# Mutating a helical minibinder against FliS

The starting design is a 73-residue minibinder whose three helices lie against the flagellar protein FliS from Hippea. All structures and binding effects described here come from computation rather than experiment.

The target sequence is: MTANEAYNTYKNMMINTTVDKLQIVAMLYEGALGFAKNAIESAKQKDEELFIDNMNRVIGILLALRDSLDPNADKETVDYLTALYNFLIEKSINAIELFSDDKFSEDEFSIVIRYLSKMHEIWTGEVMGQTK

The starting binder is: SESKIKRIAEKVLDYVLERLGREDLSDEEREKLFDLVLEVFMDFAEDAGFMDPEELRKLYERLLEEDEEDFRR

Structure prediction before any mutation:
């Protein structure tokens, strides 16, 4: 590696340490959807360890989304979005408890996926610029 | 009521659009996003029993604490 290559690598690292806030939110929703779908597959395979691992990742992302809300924005807006995230977190924790009791329902847990999918569409703006 | 949910959906849409930095939406694009936001909060109202935001937040915080205690015990 030449000195110029090393310097350019350093510069790119410093420039790229800032991640666009919008990209982070979209990546969080996409990640949560992926882990939730993996959890459903793990449940079908009766793989408790993998189910719990994926569900913990879903919960962690929901906490990050909740904690990323702008505390200076309209209070009512922040309160309702916080309540929505807490609802999804509670549903996700309950799914783990139900799985441990052999009572997990894919249909009931799919409510979390539906909310995440709609929120993902909203935050990515996928409906904008598409022909219908 | 539906008018309250629509008002909340409008506020949430405004928050999202501000964070996205998208001021150049057509009326059709804005309406499509509003419909998605409204659908989320209509579903949320049905699933969670829509009420005052502060009371709803407190309710779910208590439920989360109870689940943690049961898990530990």
């Amino acid at each position: 590696m030449t000195a110029n290559e090393a310097y350019n690598t350093y510069k790119n690292m410093m420039i790229n340490t800032t991640v666009d806030k919008l990209q982070i939110v979209a990546m969080l929703y996409e990640g949560a959807l992926g882990f939730a779908k993996n959890a459903i597959e793990s449940a079908k395979q009766k793989d408790e360890e993998l189910f719990i691992d994926n569900m913990n990742r879903v919960i962690g992302i929901l906490l990050a989304l909740r904690d990323s809300l702008d505390p200076n924005a309209d209070k009512e807006t922040v309160d309702y979005l916080t309540a929505l995230y807490n609802f999804l977190i509670e549903k996700s924790i309950n799914a783990i408890e139900l799985f441990s009791d052999d009572k997990f329902s894919e249909d009931e847990f799919s409510i979390v996926i539906r909310y995440l999918s709609k929120m993902h569409e909203i935050w990515t703006g996928e409906v904008m610029g598409q022909t219908k | 009521s539906e008018s309250k949910i629509k008002r909340i959906a409008e506020k949430v849409l405004d928050y999202v659009l501000e964070r996205l930095g998208r001021e150049d939406l057509s009326d059709e694009e804005r309406e499509k996003l509003f419909d998605l936001v409204l659908e989320v909060f209509m579903d949320f109202a049905e699933d969670a029993g829509f009420m005052d935001p502060e009371e709803l937040r407190k309710l779910y915080e208590r439920l989360l604490e109870e689940d943690e205690e049961d898990f530990r015990r």

In helix 1, binder R7 and K11 pair with the target's acidic patch at D74 and E76, Y15 settles beside target L69 and D70, and V16, R19 and L20 meet target W123. Helix 2 runs from target V127 and M128, past I122 and K118, to a largely hydrophobic surface around F87 and Y115. Helix 3 touches target Y80, A83 and N86. This is the first working design, and mutations carry forward only when they raise predicted affinity.

1. What does I8M+E54K do? Binder I8 in helix 1 rests against target Y80, while E54 in helix 3 has no lasting target contact. The pair is predicted to impair binding greatly and is dropped. M8 reaches target E76 as well as Y80, K54 stays free, and binder V40 loses target M119. These small changes do not explain the loss, and neither mutation can be singled out.

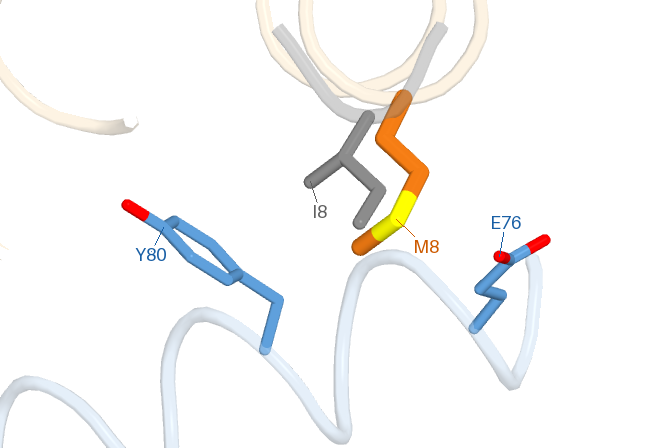
I8M beside target E76 and Y80, with the old side chain in gray, the new one in orange and target residues in blue. Each close-up shows one of several predicted models, with close polar atoms joined by dashes; some don't hold up in repeat predictions, and the text doesn't count them.

2. How does L36E+P53A fare? Binder L36 in helix 2 lies against target I122 and V127, and P53 in helix 3 touches target Y80. Predicted affinity is much lower, so the working design stands. The binder shifts, A53 loses contact, and E36 keeps target I122 but sits near E126. Repulsion between the two glutamates is a plausible cause, though losing the proline may also matter.

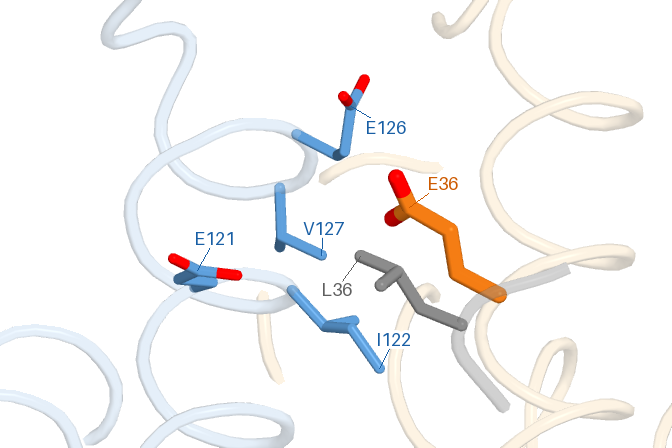
L36E with target E121, I122, E126 and V127.

3. What happens with F41E, where the binder's helix 2 leans on target Y80? It is predicted to improve binding and joins the working design. E41 still touches Y80 and adds a hydrogen bond to it through its own backbone. As the binder shifts, K11, V12 and L36 gain close contact with target D74, Y80 and K118 respectively, while some contacts with target V127 and M128 disappear. The benefit may come from this new seating more than from the charge itself.

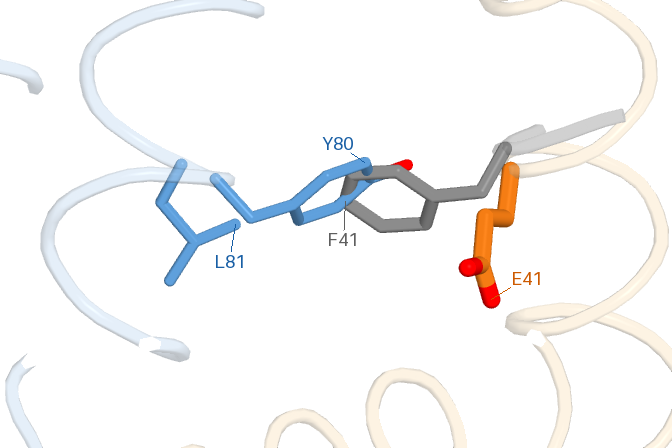
F41E with target Y80 and L81.

4. Does D24N make a difference? Binder D24 sits in the loop after helix 1, with no regular partner on the target. Predicted affinity is essentially unchanged, and the mutation is not kept. N24 also stays off the target, suggesting that this charge matters little, although binder A48 loses its contact with target F87.

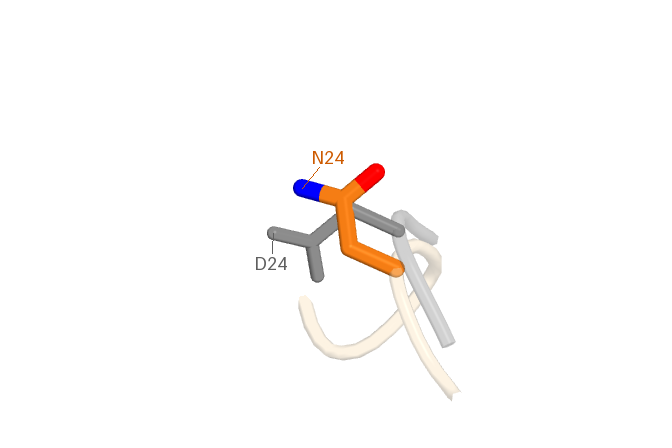
D24N, with no target residue near enough to be drawn.

5. What about K11H+F44W? Binder K11 in helix 1 forms salt bridges with target D74 and E76. F44 in helix 2 nestles among target Y80, A83, L84, F87 and Y115, and its backbone hydrogen-bonds to Y115. The combination is predicted to impair binding severely and is discarded. No reliable bound arrangement emerges, so the new contacts are unknown. Weaker charge pairing and a bulkier ring could both contribute.

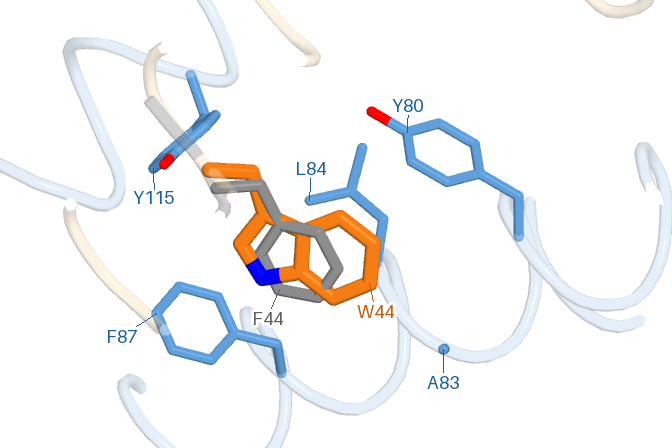
F44W among target Y80, A83, L84, F87 and Y115.

6. How does M42L+F44Y compare? Both lie in binder helix 2, where M42 makes no consistent target contact and F44 fills the pocket between target Y80 and Y115. Predicted affinity is far lower, and neither is kept. L42 stays off the target and Y44 retains the old ring's partners, but hydrogen bonds from binder R19 to the target S68 backbone and from the binder E41 backbone to target Y80 are lost. The pair may subtly disturb how the helices sit.

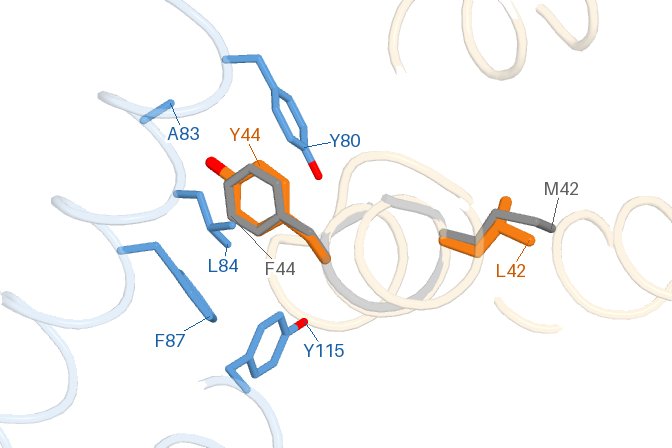
F44Y and M42L, shown with target Y80, A83, L84, F87 and Y115.

7. What does F44Y do alone, in that same pocket? It is predicted to impair binding, leaving the working design as it is. Y44 keeps the same neighbors, while binder L25 and E29 regain target M128 and L36 regains target V127. The contacts offer no clear explanation, but a hydroxyl may be costly to bury among hydrophobic side chains. The milder loss than in design 6 suggests that M42L adds a penalty there.

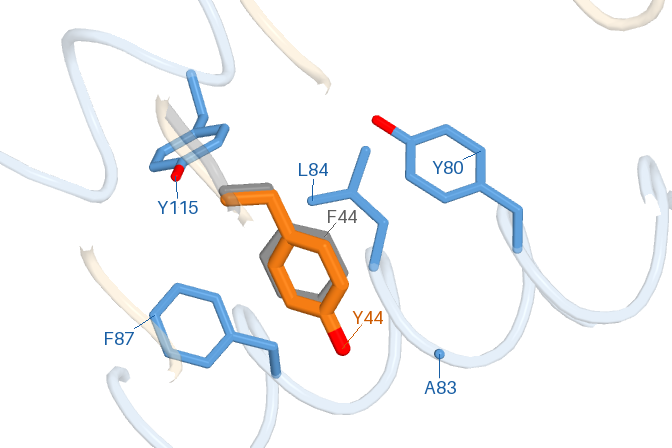
F44Y with target Y80, A83, L84, F87 and Y115.

8. And D24N+F44Y, which combines the binder's free loop position with the ring facing target L84 and F87? Predicted affinity is lower, and the pair is set aside. N24 finds no partner, Y44 keeps the pocket contacts, and binder A48 loses target F87. Given how each mutation behaves alone, the tyrosine is the likely cause.

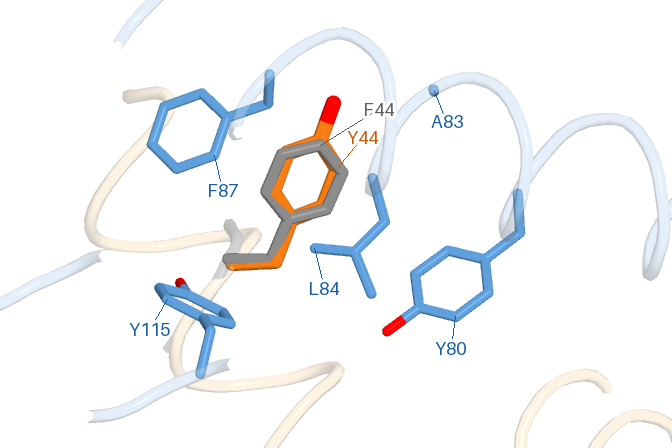
F44Y surrounded by target Y80, A83, L84, F87 and Y115.

9. What follows from L33N? Binder L33, early in helix 2, touches target V127 in the working design. The mutation is predicted to impair binding sharply and is not retained. N33 only grazes target E121 and I122. A short polar amide probably cannot replace leucine's hydrophobic contact, and asparagine also tends to destabilize helices.

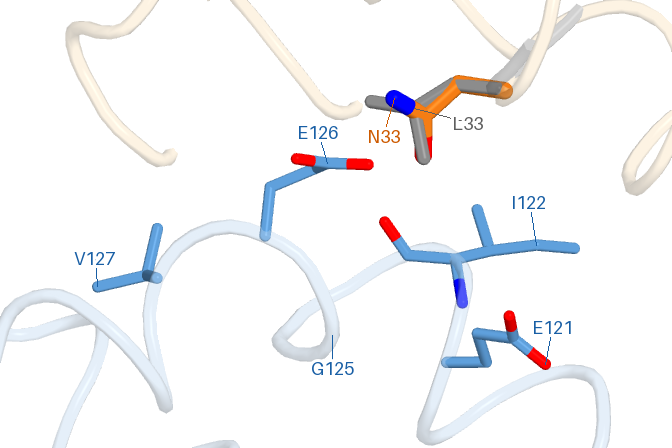
L33N near target E121, I122, G125, E126 and V127.

10. How does F44W fare by itself, replacing the binder ring held between target Y80, F87 and Y115? Predicted affinity is lower, so phenylalanine stays. W44 reaches the same residues, but binder E39 loses close contact with target K118, and E41 loses its backbone hydrogen bond to target Y80. The larger ring may fit only by nudging helix 2. The heavier loss in design 5 suggests that K11H does additional harm there.

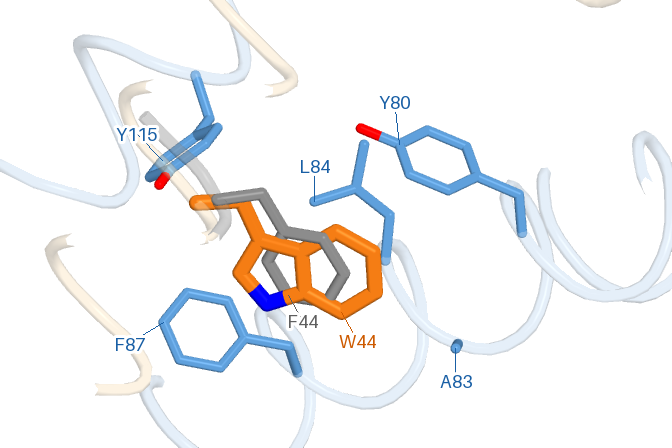
F44W with target Y80, A83, L84, F87 and Y115.

11. What does R19Q+L20A do at the end of helix 1? Binder R19 hydrogen-bonds to the backbone of target S68 and lies against W123, while binder L20 touches target K21, L22 and W123. Predicted affinity is higher, and both mutations join F41E in the working design. Q19 hydrogen-bonds to target K21 and keeps W123, and A20 still meets target L22 and W123. The binder's loop residue R22 now settles against target L22 and T124. Smaller side chains may let the loop approach, and removing a positive charge near target K21 may help, but the two mutations' shares cannot be separated.

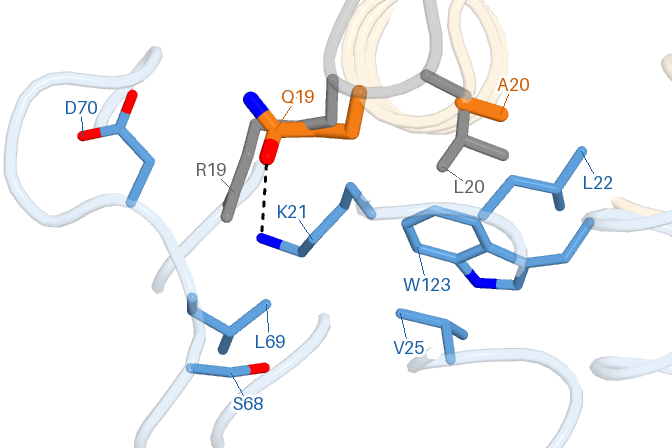
R19Q and L20A with target K21, L22, S68, W123 and their neighbors.

12. What comes of R22I+F44Y? Binder R22 touches target L22 and T124 and hydrogen-bonds to the W123 backbone, while binder F44 occupies its pocket beside target F87. The pair is predicted to impair binding and is left behind. I22 trades those loop contacts for target T131, and Y44 keeps the usual neighbors. Isoleucine's side chain cannot hydrogen-bond, but F44Y is unfavorable alone, so any cost of R22I is uncertain.

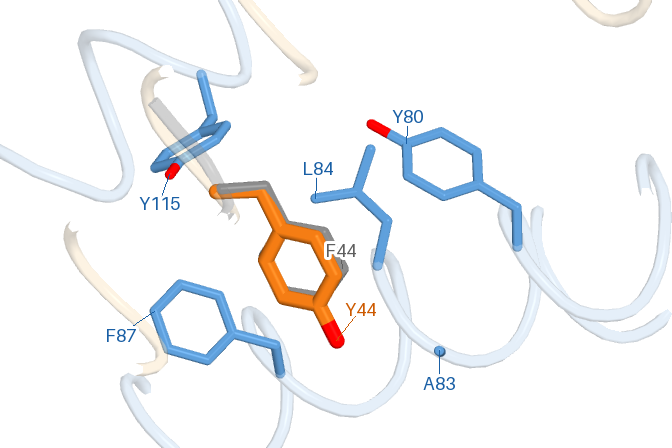
F44Y against target Y80, A83, L84, F87 and Y115.

13. How does V37Y play out, where binder helix 2 meets target I122? Predicted affinity is much lower, and valine remains. Y37 keeps I122 and reaches target Y80, while binder V12 gains target T77 and L81. Added contacts need not mean a better fit: the large polar ring may crowd a space suited to valine.

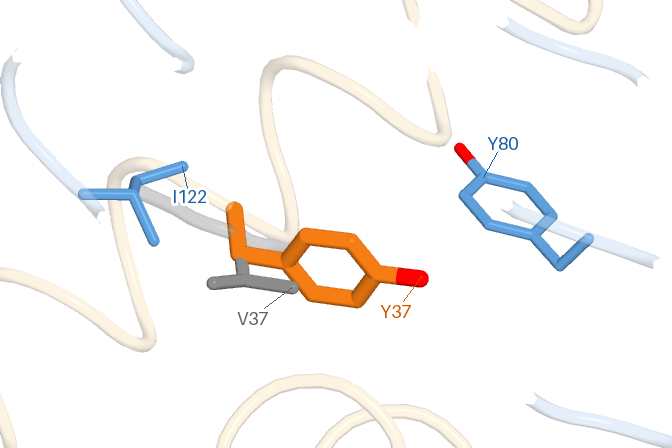
V37Y with target Y80 and I122.

14. Does L36I change anything? Binder L36 in helix 2 now rests against target K118, E121 and I122. The mutation is predicted to leave binding about the same and is not adopted. I36 touches the same residues, suggesting that a similarly sized hydrophobic side chain serves equally well.

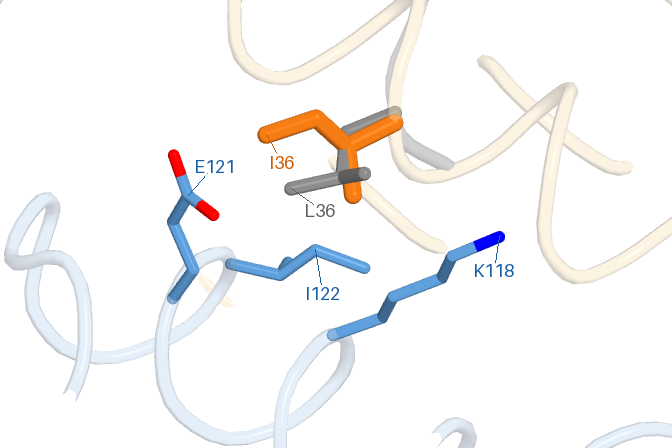
L36I with target K118, E121 and I122.

15. What is the effect of Y15N? Binder Y15 in helix 1 spreads across target L69, D70, A73, T77 and L81 and hydrogen-bonds to the D70 backbone. The mutation is predicted to impair binding greatly and is dropped. The binder can no longer be placed with confidence. Asparagine is probably too short to cover this surface or reach the same backbone partner.

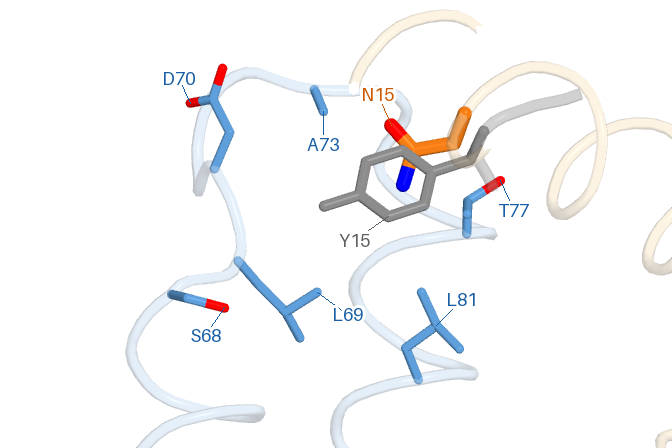
Y15N with target S68, L69, D70, A73, T77 and L81.

16. What does F44D do to the binder position enclosed by target Y80, A83, L84, F87 and Y115? Predicted affinity is far lower, so the working design is unchanged. D44 touches and hydrogen-bonds to target Y80 and keeps its backbone bond to Y115, but loses A83, L84 and F87. A small charged group likely leaves the hydrophobic pocket unfilled and is costly to remove from water.

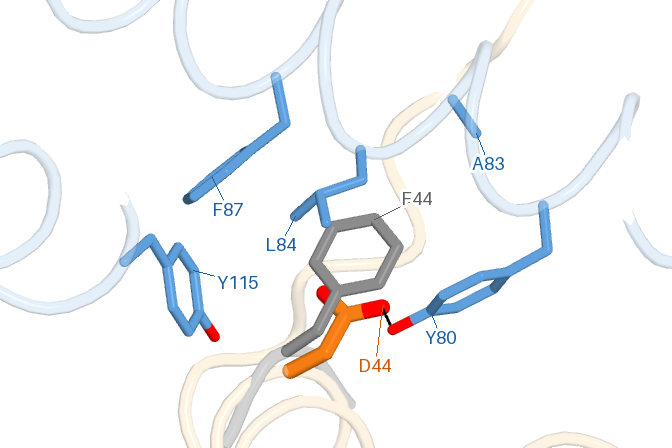
F44D with target Y80, A83, L84, F87 and Y115.

The best design overall is design 11, carrying R19Q+L20A+F41E. Its interface is confidently modelled, and its predicted affinity is much higher than the starting design's.

Its sequence is: SESKIKRIAEKVLDYVLEQAGREDLSDEEREKLFDLVLEVEMDFAEDAGFMDPEELRKLYERLLEEDEEDFRR

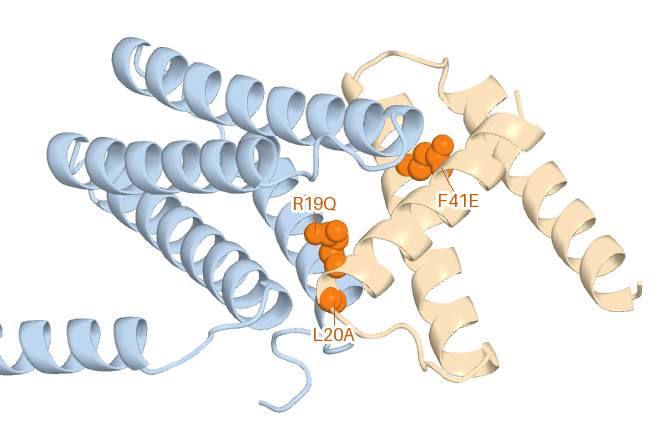
The whole final complex, with the target in pale blue, the binder in pale orange and the mutated side chains as orange spheres.

The predictions favor an interface carried by binder helices 1 and 2 and anchored by aromatic rings. Position 15 suits tyrosine, which covers the surface around target L69 and bonds to the D70 backbone. Position 44 suits phenylalanine, which outperforms tyrosine, tryptophan and especially aspartate in the pocket between target Y80 and Y115. Near target I122, modest hydrophobic side chains are favored: leucine or isoleucine at binder position 36 and valine at 37. Leucine is also preferred to asparagine at 33, although it has no steady target contact in the final model.

Around this core, binder R7 and K11 complement the target's D74 and E76 patch, while binder E39 and D43 pair with target K118. The predictions also favor glutamate at binder position 41, and glutamine at 19 together with alanine at 20. They argue against replacing either anchor with a small polar residue, adding bulk at 37 or 44, and, less certainly, putting an acid at 36 near target E126 or giving up the lysine at 11.